User: What surface does this minibinder cover on its target, a bacterial pseudouridine synthase?

Target: MSFSYYIIYKPFGVLSQFSGEGKTLGSLGDFPSDVYPVGRLDKDSEGLLILTNDKRLNHLLLDPTYLHERTYWVQVEGEITAQAILSLEQGVMISVNKKPHKTLKAKAKILQGIESLLPERDPPIRFRKNVPDTWVAISLKEGKNRQVRKMTAAVGFPTLRLVRWSVENLTIEGFETGEVRSFDQDTIYSSLGISTKTQPENPFKSTKIKKTKKKKRF

Starting binder: MEFLKKYFSEETLDLFEFLLEYLKKKDIKIKDVTEETIKEYFKEFGIVYTPKALETHMEFVEFMRK

The predicted pose of the binder on its target:
Amino acid sequence: MSFSYYIIYKPFGVLSQFSGEGKTLGSLGDFPSDVYPVGRLDKDSEGLLILTNDKRLNHLLLDPTYLHERTYWVQVEGEITAQAILSLEQGVMISVNKKPHKTLKAKAKILQGIESLLPERDPPIRFRKNVPDTWVAISLKEGKNRQVRKMTAAVGFPTLRLVRWSVENLTIEGFETGEVRSFDQDTIYSSLGISTKTQPENPFKSTKIKKTKKKKRF
Amino acid sequence: MEFLKKYFSEETLDLFEFLLEYLKKKDIKIKDVTEETIKEYFKEFGIVYTPKALETHMEFVEFMRK
């Protein structure tokens, strides 16, 4: 069995699954029957989604103990302040399953001049009249349900558009909406900072510990 | 809270539920809420204060007073 790796730019309104009603990942192309998405993006979010049949990669990326960094480009309503950026970085309280959760430390910075690096959203963003908007890059090492949206709301700057830009060094830079690209294992693993090999042997363990012969004496 | 969806995102409304629980626990009526009330809530809940978050919570309080 050979491994497959695809990166897609998931469009707004597409479900991160192959089955069910509505627009699904199957609408974006023909994929081997054994690939699945690594995680999910919300229906109303866009950006980088990995598809693979590599269970090791799926585990390493989804298990929160591995702390892989995901960077989102988020367009927020209002002119976000430096104080709000600092709050996002230090951690904010959000609601997860109706319980409070303080987010882990994150990276956040205001983005300028980046709109030409993203495709236009279909459908277009609905703006409030005469209300400014700001783009922010937010990098997280956790992924609670709708976390970025909850974080920006918590600092008073609700999300208008959310795009997952990268996972580690793997980015959707240069992708068009709905575009699918195939990659080999070495490229994907290198971009994610994951080794393709494990140590084949354990040379320092005494896997054959021999007991010394006991001397029987009187 | 369905009516408030015209004015606030769902994520923002989730935060207001925590404020309402705090007010109930402290036996503080909505008519008696001040900016200092919200600042004490932020402090107790572990929220780093921002002026915009305070403004948003006070807007919610004003809606609830109607």

Model: It mainly covers two stretches of the target. One runs from the helical Gln83 and Ser87 through Met93 to Pro100. The other runs from the basic Arg146, Arg149 and Lys150 to a largely nonpolar patch, Ala153 to Pro158. All structures and outcomes here are computed, not measured.

User: What happens with phenylalanine in place of the binder's Ile47 and valine in place of Pro51?

Model: The design is predicted to bind far better and becomes the running best. Loop residue 47 still rests on target Met93, now with an aromatic ring, a good partner for methionine. In helix 4, Pro51 only grazes target Gln83, whereas Val51 forms a backbone hydrogen bond to it, plausibly using the amide hydrogen that proline lacks. Either substitution could supply the gain.

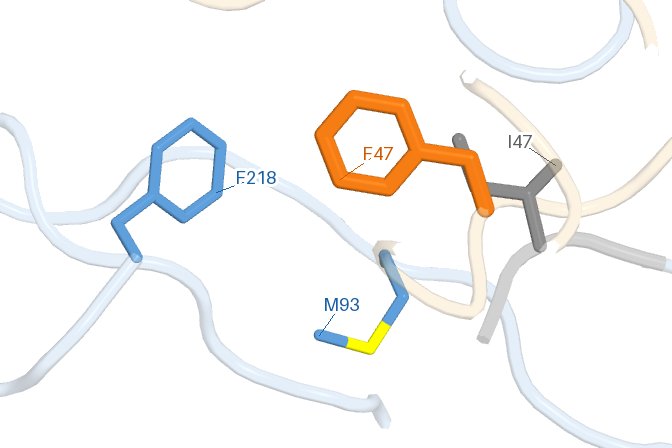
Phenylalanine in place of Ile47 near target Met93, with the old side chain gray, the new one orange and target residues blue. The close-ups each come from a single predicted structure, whose polar contacts are dashed; only those that persist from model to model count as bonds in the text.

User: And glycine in place of Glu11, with valine in place of Thr56?

Model: Predicted binding is greatly reduced, and the binder has no reliable placement. In helix 2, Glu11 forms a salt bridge with target Arg146 and lies against Arg149 and Lys150. Losing that side chain probably matters more than changing Thr56, which only brushes target Gly156.

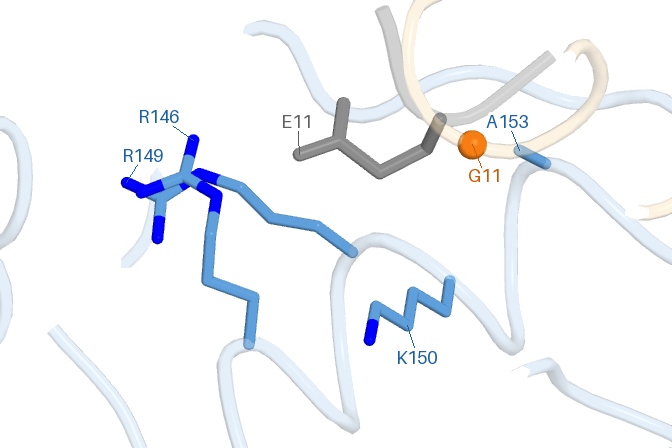
Glycine in place of Glu11, with target Arg146, Arg149 and Lys150.

User: What about glutamine in place of Phe18 and serine in place of Lys52?

Model: This design is far less likely to bind, by the model. In the running best, Phe18 covers target Ser95, Lys98 and Pro100, while Lys52 leans on target Gly156 and Phe157. The new arrangement is too uncertain to show which substitution is responsible.

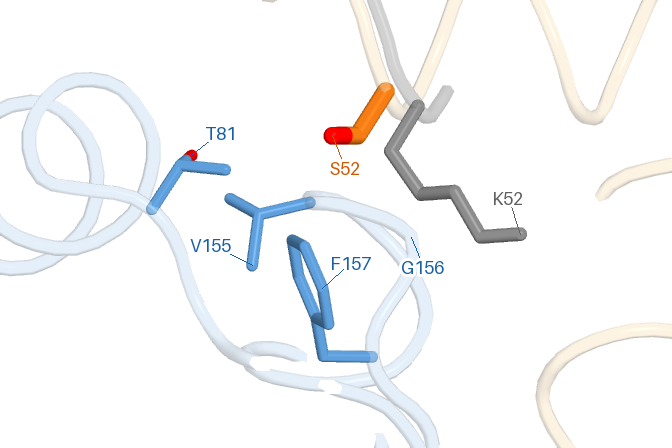
Serine in place of Lys52, with target Gly156 and Phe157.

User: Phenylalanine in place of Glu21 and tyrosine in place of Phe47?

Model: The pair is computed to be unfavorable. Position 21 has no lasting target contact either way, while Tyr47 keeps little of the contact with target Met93. The added hydroxyl may suit that nonpolar partner poorly.

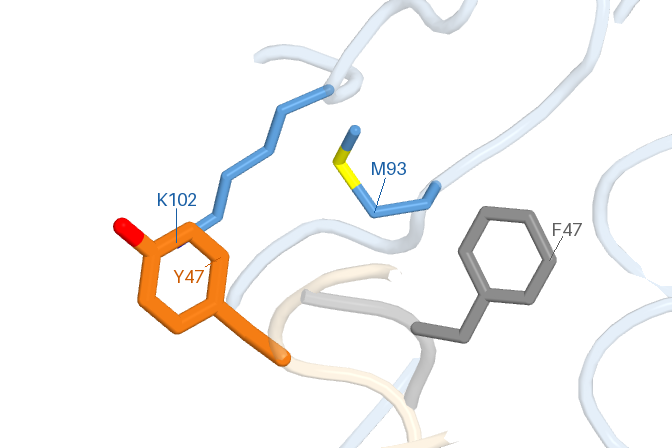
Tyrosine in place of Phe47 near target Met93, with the old binder overlaid on the new pose.

User: How does methionine in place of Glu11 fare, with arginine in place of Lys52?

Model: It is predicted to bind far worse, with no dependable pose. Methionine is long but uncharged, so it cannot form the salt bridge to target Arg146. Arg52 keeps lysine's charge, though its bulk might also hurt.

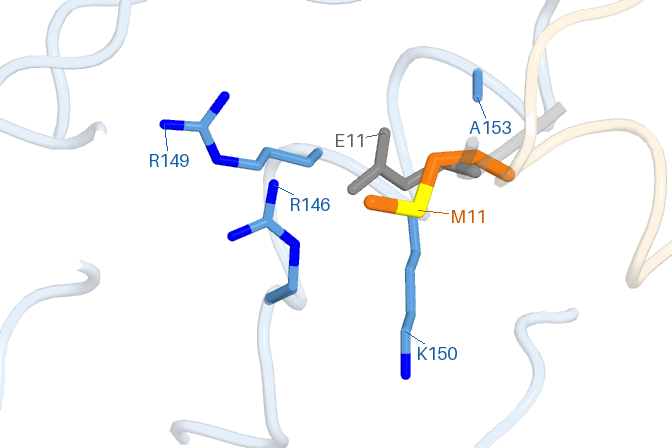
Methionine in place of Glu11, with target Arg146, Arg149 and Lys150.

User: And tyrosine in place of both Phe8 and Glu11?

Model: Predicted binding is sharply reduced. Loop residue 8 makes no stable contact in either form. Tyr11 hydrogen bonds to target Arg146 and touches Arg149, Lys150 and Ala153. The binder's Asp14 also gains contacts with target Ser95 and Lys98, while its Tyr7 loses a backbone hydrogen bond to target Arg128. The added contacts apparently cannot replace a negative charge at this basic patch.

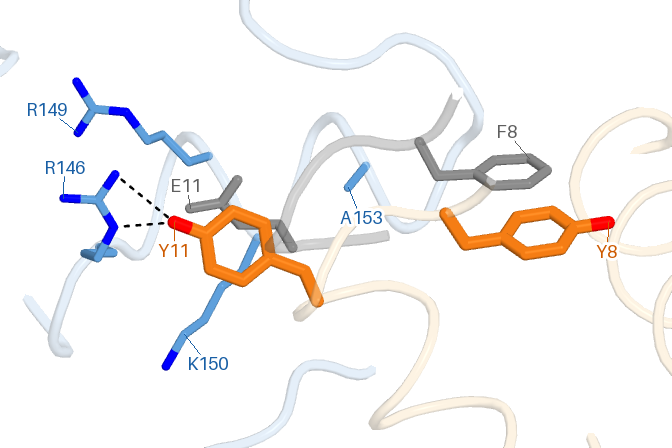
Tyrosines in place of Phe8 and Glu11, with target Arg146, Arg149 and Lys150.

User: Valine in place of Lys25 and isoleucine in place of Gly46?

Model: By the model, binding is much less likely, and the pose is uncertain. The old contacts don't explain this, since Lys25 has no regular target partner and Gly46 only skims target Met93. The loop may need glycine's flexibility.

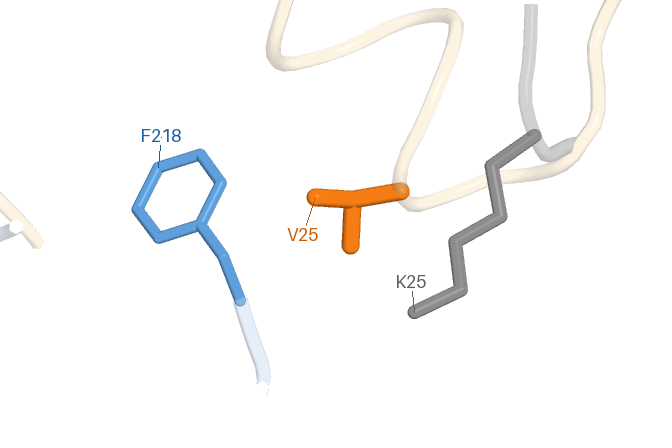
Valine in place of Lys25, overlaid on the earlier pose, with target Phe218.

User: What of tyrosine in place of Val48 and methionine in place of Ala53?

Model: That design is predicted to bind worse. Tyr48 keeps the contact with target Ser87 and adds a hydrogen bond to Gln90, and Met53 presses more closely on target Ala154 and Val155. However, the binder's Tyr7, Thr50 and Val51 lose their hydrogen bonds to target Arg128, Val155 and Gln83, respectively. The larger side chains may displace their neighbors.

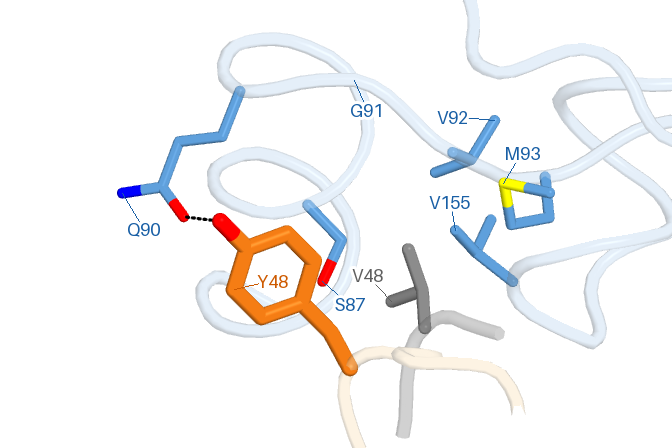
Tyrosine in place of Val48, with target Ser87 and Gln90.

User: Glutamine in place of Phe18, this time with threonine in place of Tyr49?

Model: Predicted binding is essentially unchanged, so the running best stands. Gln18 retains only a light touch on target Ser95, and the binder's Tyr7 and Leu15 lose contacts with target Arg128 and Ala154. Possibly in compensation, Thr49 turns a faint contact with target Gln83 into a backbone hydrogen bond, and the binder's Glu10 gains a salt bridge to target Arg146.

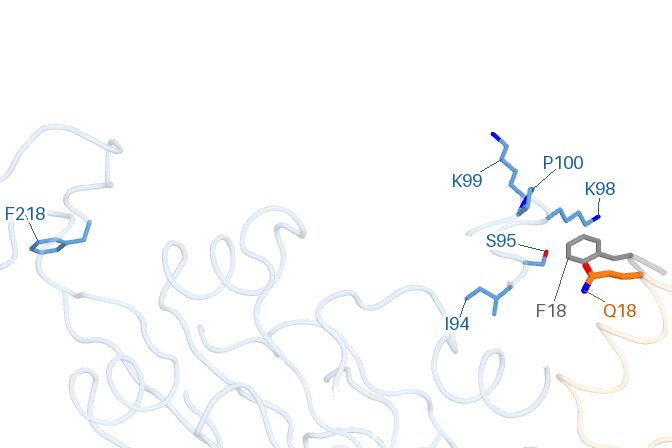
Glutamine in place of Phe18, with target Ser95, Lys98 and Pro100.

User: How about glutamate in place of Phe45 and alanine in place of Val48?

Model: These substitutions are computed to be favorable, and both join the running best. Position 45, in helix 3, just grazes target Met93 before and after. Ala48 sits more lightly on target Ser87 than valine, and the binder's Thr50 gains contact with target Ala84. A smaller residue may let the loop settle, though its effect isn't isolated.

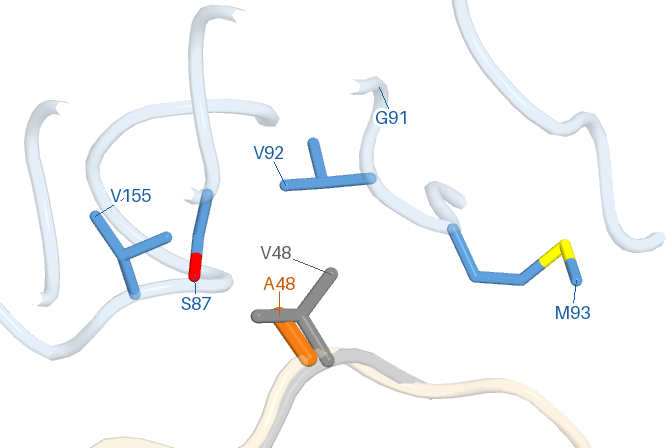
Alanine in place of Val48, with target Ser87, Val92 and Val155.

User: Glycine in place of Phe18 and tyrosine in place of Thr50?

Model: The design is far less likely to bind, by the model, and cannot be placed reliably. Thr50 nestles among target Gln83, Ala84 and Val155 and hydrogen bonds to the Val155 backbone, a spot tyrosine may overfill. Glycine removes the ring covering target Ser95 and Lys98 to Pro100, and could also destabilize helix 2.

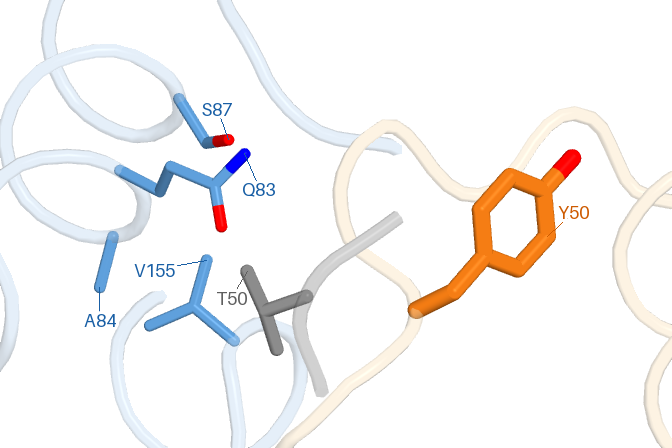
Tyrosine in place of Thr50, with target Gln83, Ala84 and Val155.

User: And glutamate in place of Asp14, with arginine in place of Glu59?

Model: Predicted binding is improved, making this the running best. Position 14 trades a faint contact with target Lys98 for faint ones with Ser95 and Lys150, and position 59, in helix 4, holds no consistent contact either way. The contacts don't explain the gain.

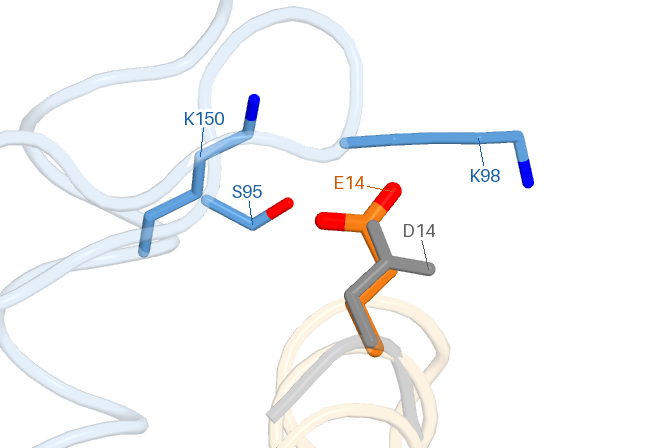
Glutamate in place of Asp14, with target Ser95, Lys98 and Lys150.

User: What about glutamine in place of Glu11 and valine in place of Ala48?

Model: They are computed to be strongly unfavorable. Gln11 still lies against target Arg149 and Lys150 but loses the Arg146 salt bridge, again suggesting that charge matters beyond shape. Val48 bears more fully on target Ser87 and Val92 and may share the blame. The binder's Phe18 also loses target Lys98 and Lys99, and its Arg59 nears the like-charged target Arg128.

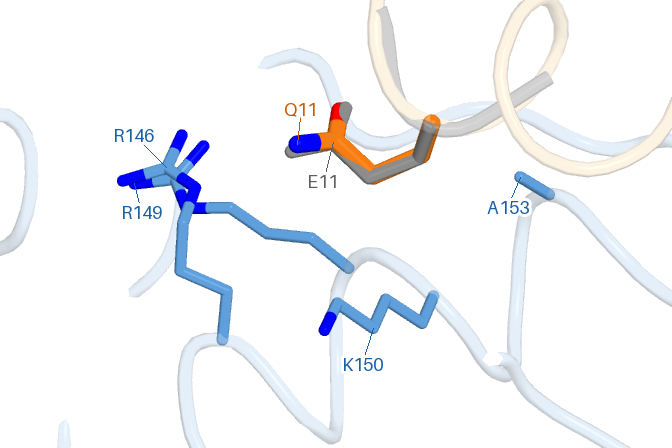
Glutamine in place of Glu11, with target Arg146, Arg149 and Lys150.

User: Threonine in place of Ser9 and lysine in place of Leu15?

Model: This design is predicted to bind much worse, and no trustworthy pose emerges. Loop residue Ser9 only brushes target Ala153 and Pro158, whereas Leu15, in helix 2, sits on target Ala154. Lysine would bring a charge to that nonpolar patch, which seems the likelier problem.

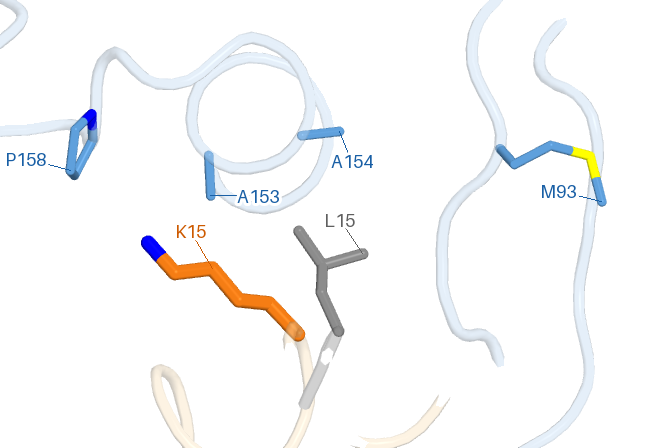
Lysine in place of Leu15, overlaid on the earlier pose, with target Ala153 and Ala154.

User: Asparagine in place of Phe18 and leucine in place of Phe42?

Model: Predicted binding is greatly reduced. Asn18 gives up the ring's broad contact and hardly reaches target Ser95. Target Val155 gains packing from the binder's Ala48 but loses it from Thr50. Position 42, in helix 3, makes no lasting target contact, though leucine might alter the binder's own core.

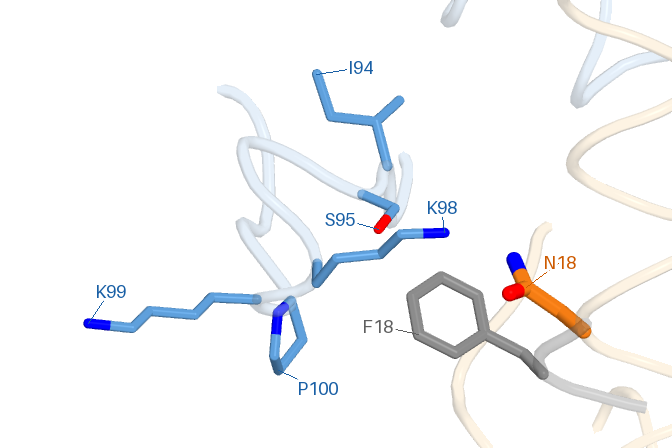
Asparagine in place of Phe18, with target Ser95, Lys98 and Pro100.

User: How does isoleucine in place of Ser9 do, with tryptophan in place of Thr50?

Model: The pair is computed to be highly unfavorable. Ile9 makes fuller contact with target Pro158. Trp50 keeps the hydrogen bond to target Val155 but no longer rests on Gln83 or Ala84. The binder's Val51 also loses its bond to target Gln83, and Phe18 its contact with target Lys98. The large indole may unseat the loop.

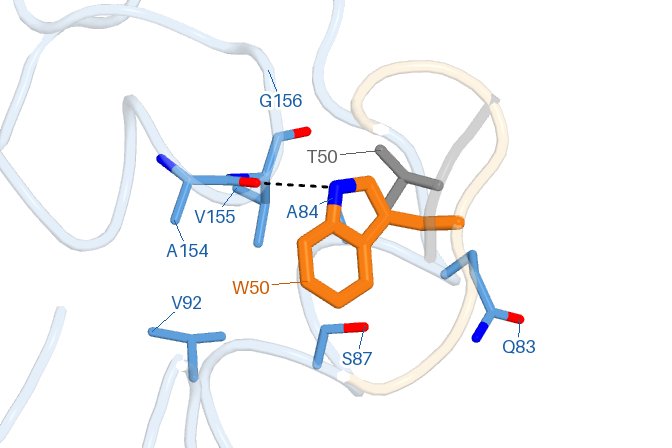
Tryptophan in place of Thr50, with target Gln83, Ala84 and Val155.

User: Glutamate in place of Tyr49 and alanine in place of Lys52?

Model: The design is more likely to bind, by the model, and becomes the running best. Glu49 makes a backbone hydrogen bond to target Gln83, which Tyr49 only skims. Ala52 still meets target Gly156 and Phe157, so that contact doesn't need lysine's length. The binder's Ala48 settles onto target Val155, although Arg59 approaches the positive target Arg128. Neither substitution can be credited alone.

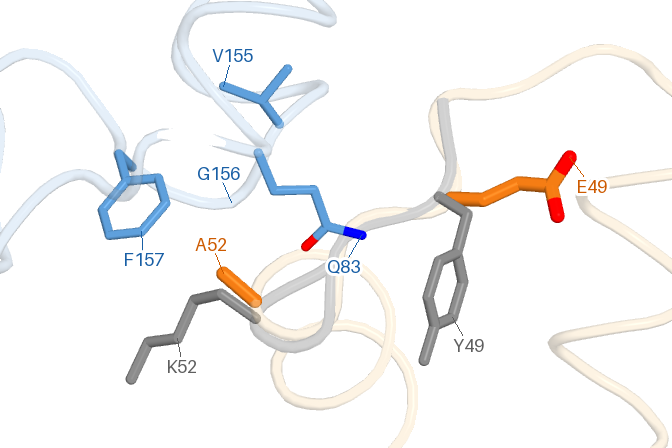
Glutamate in place of Tyr49 and alanine in place of Lys52, with target Gln83, Gly156 and Phe157.

User: Which design is best overall?

Model: That latest running best, which is predicted to bind far better than the start, with a confidently modelled interface. It carries the new residues Glu14, Glu45, Phe47, Ala48, Glu49, Val51, Ala52 and Arg59.

Final binder: MEFLKKYFSEETLELFEFLLEYLKKKDIKIKDVTEETIKEYFKEEGFAETVAALETHMRFVEFMRK

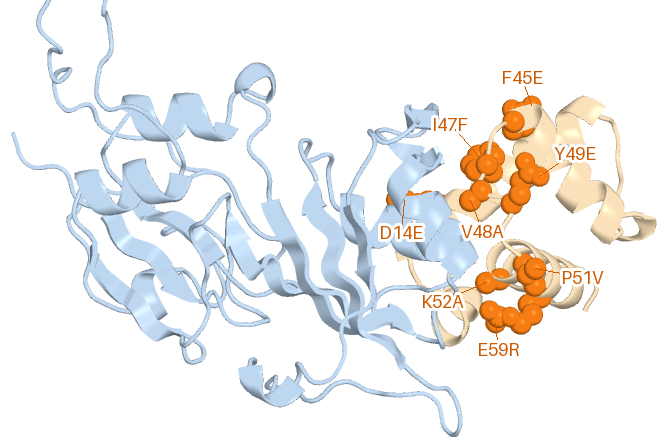
The final complex, with the target pale blue, the binder pale orange and the substituted side chains as orange spheres.

User: What does this target want from a binder?

Model: On the binder's helix 2, the predictions favor a negative Glu11 against target Arg146, a nonpolar Leu15 on target Ala153 and Ala154, and an aromatic Phe18 over target Ser95 and Lys98 to Pro100, although one design tolerates glutamine there. Glu17 adds a salt bridge to target Lys98 but is never varied.

In the binder's loop and the start of helix 4, they favor Phe47 on target Met93, small residues at 48 and 52, a compact Thr50 bonded to the backbone of target Val155, and backbone hydrogen bonds from 49 and 51 to target Gln83.

They argue against neutralizing position 11, charging position 15, or putting large aromatics at 48 or 50, even when those add contacts. Because the substitutions all come in pairs, each preference remains an inference.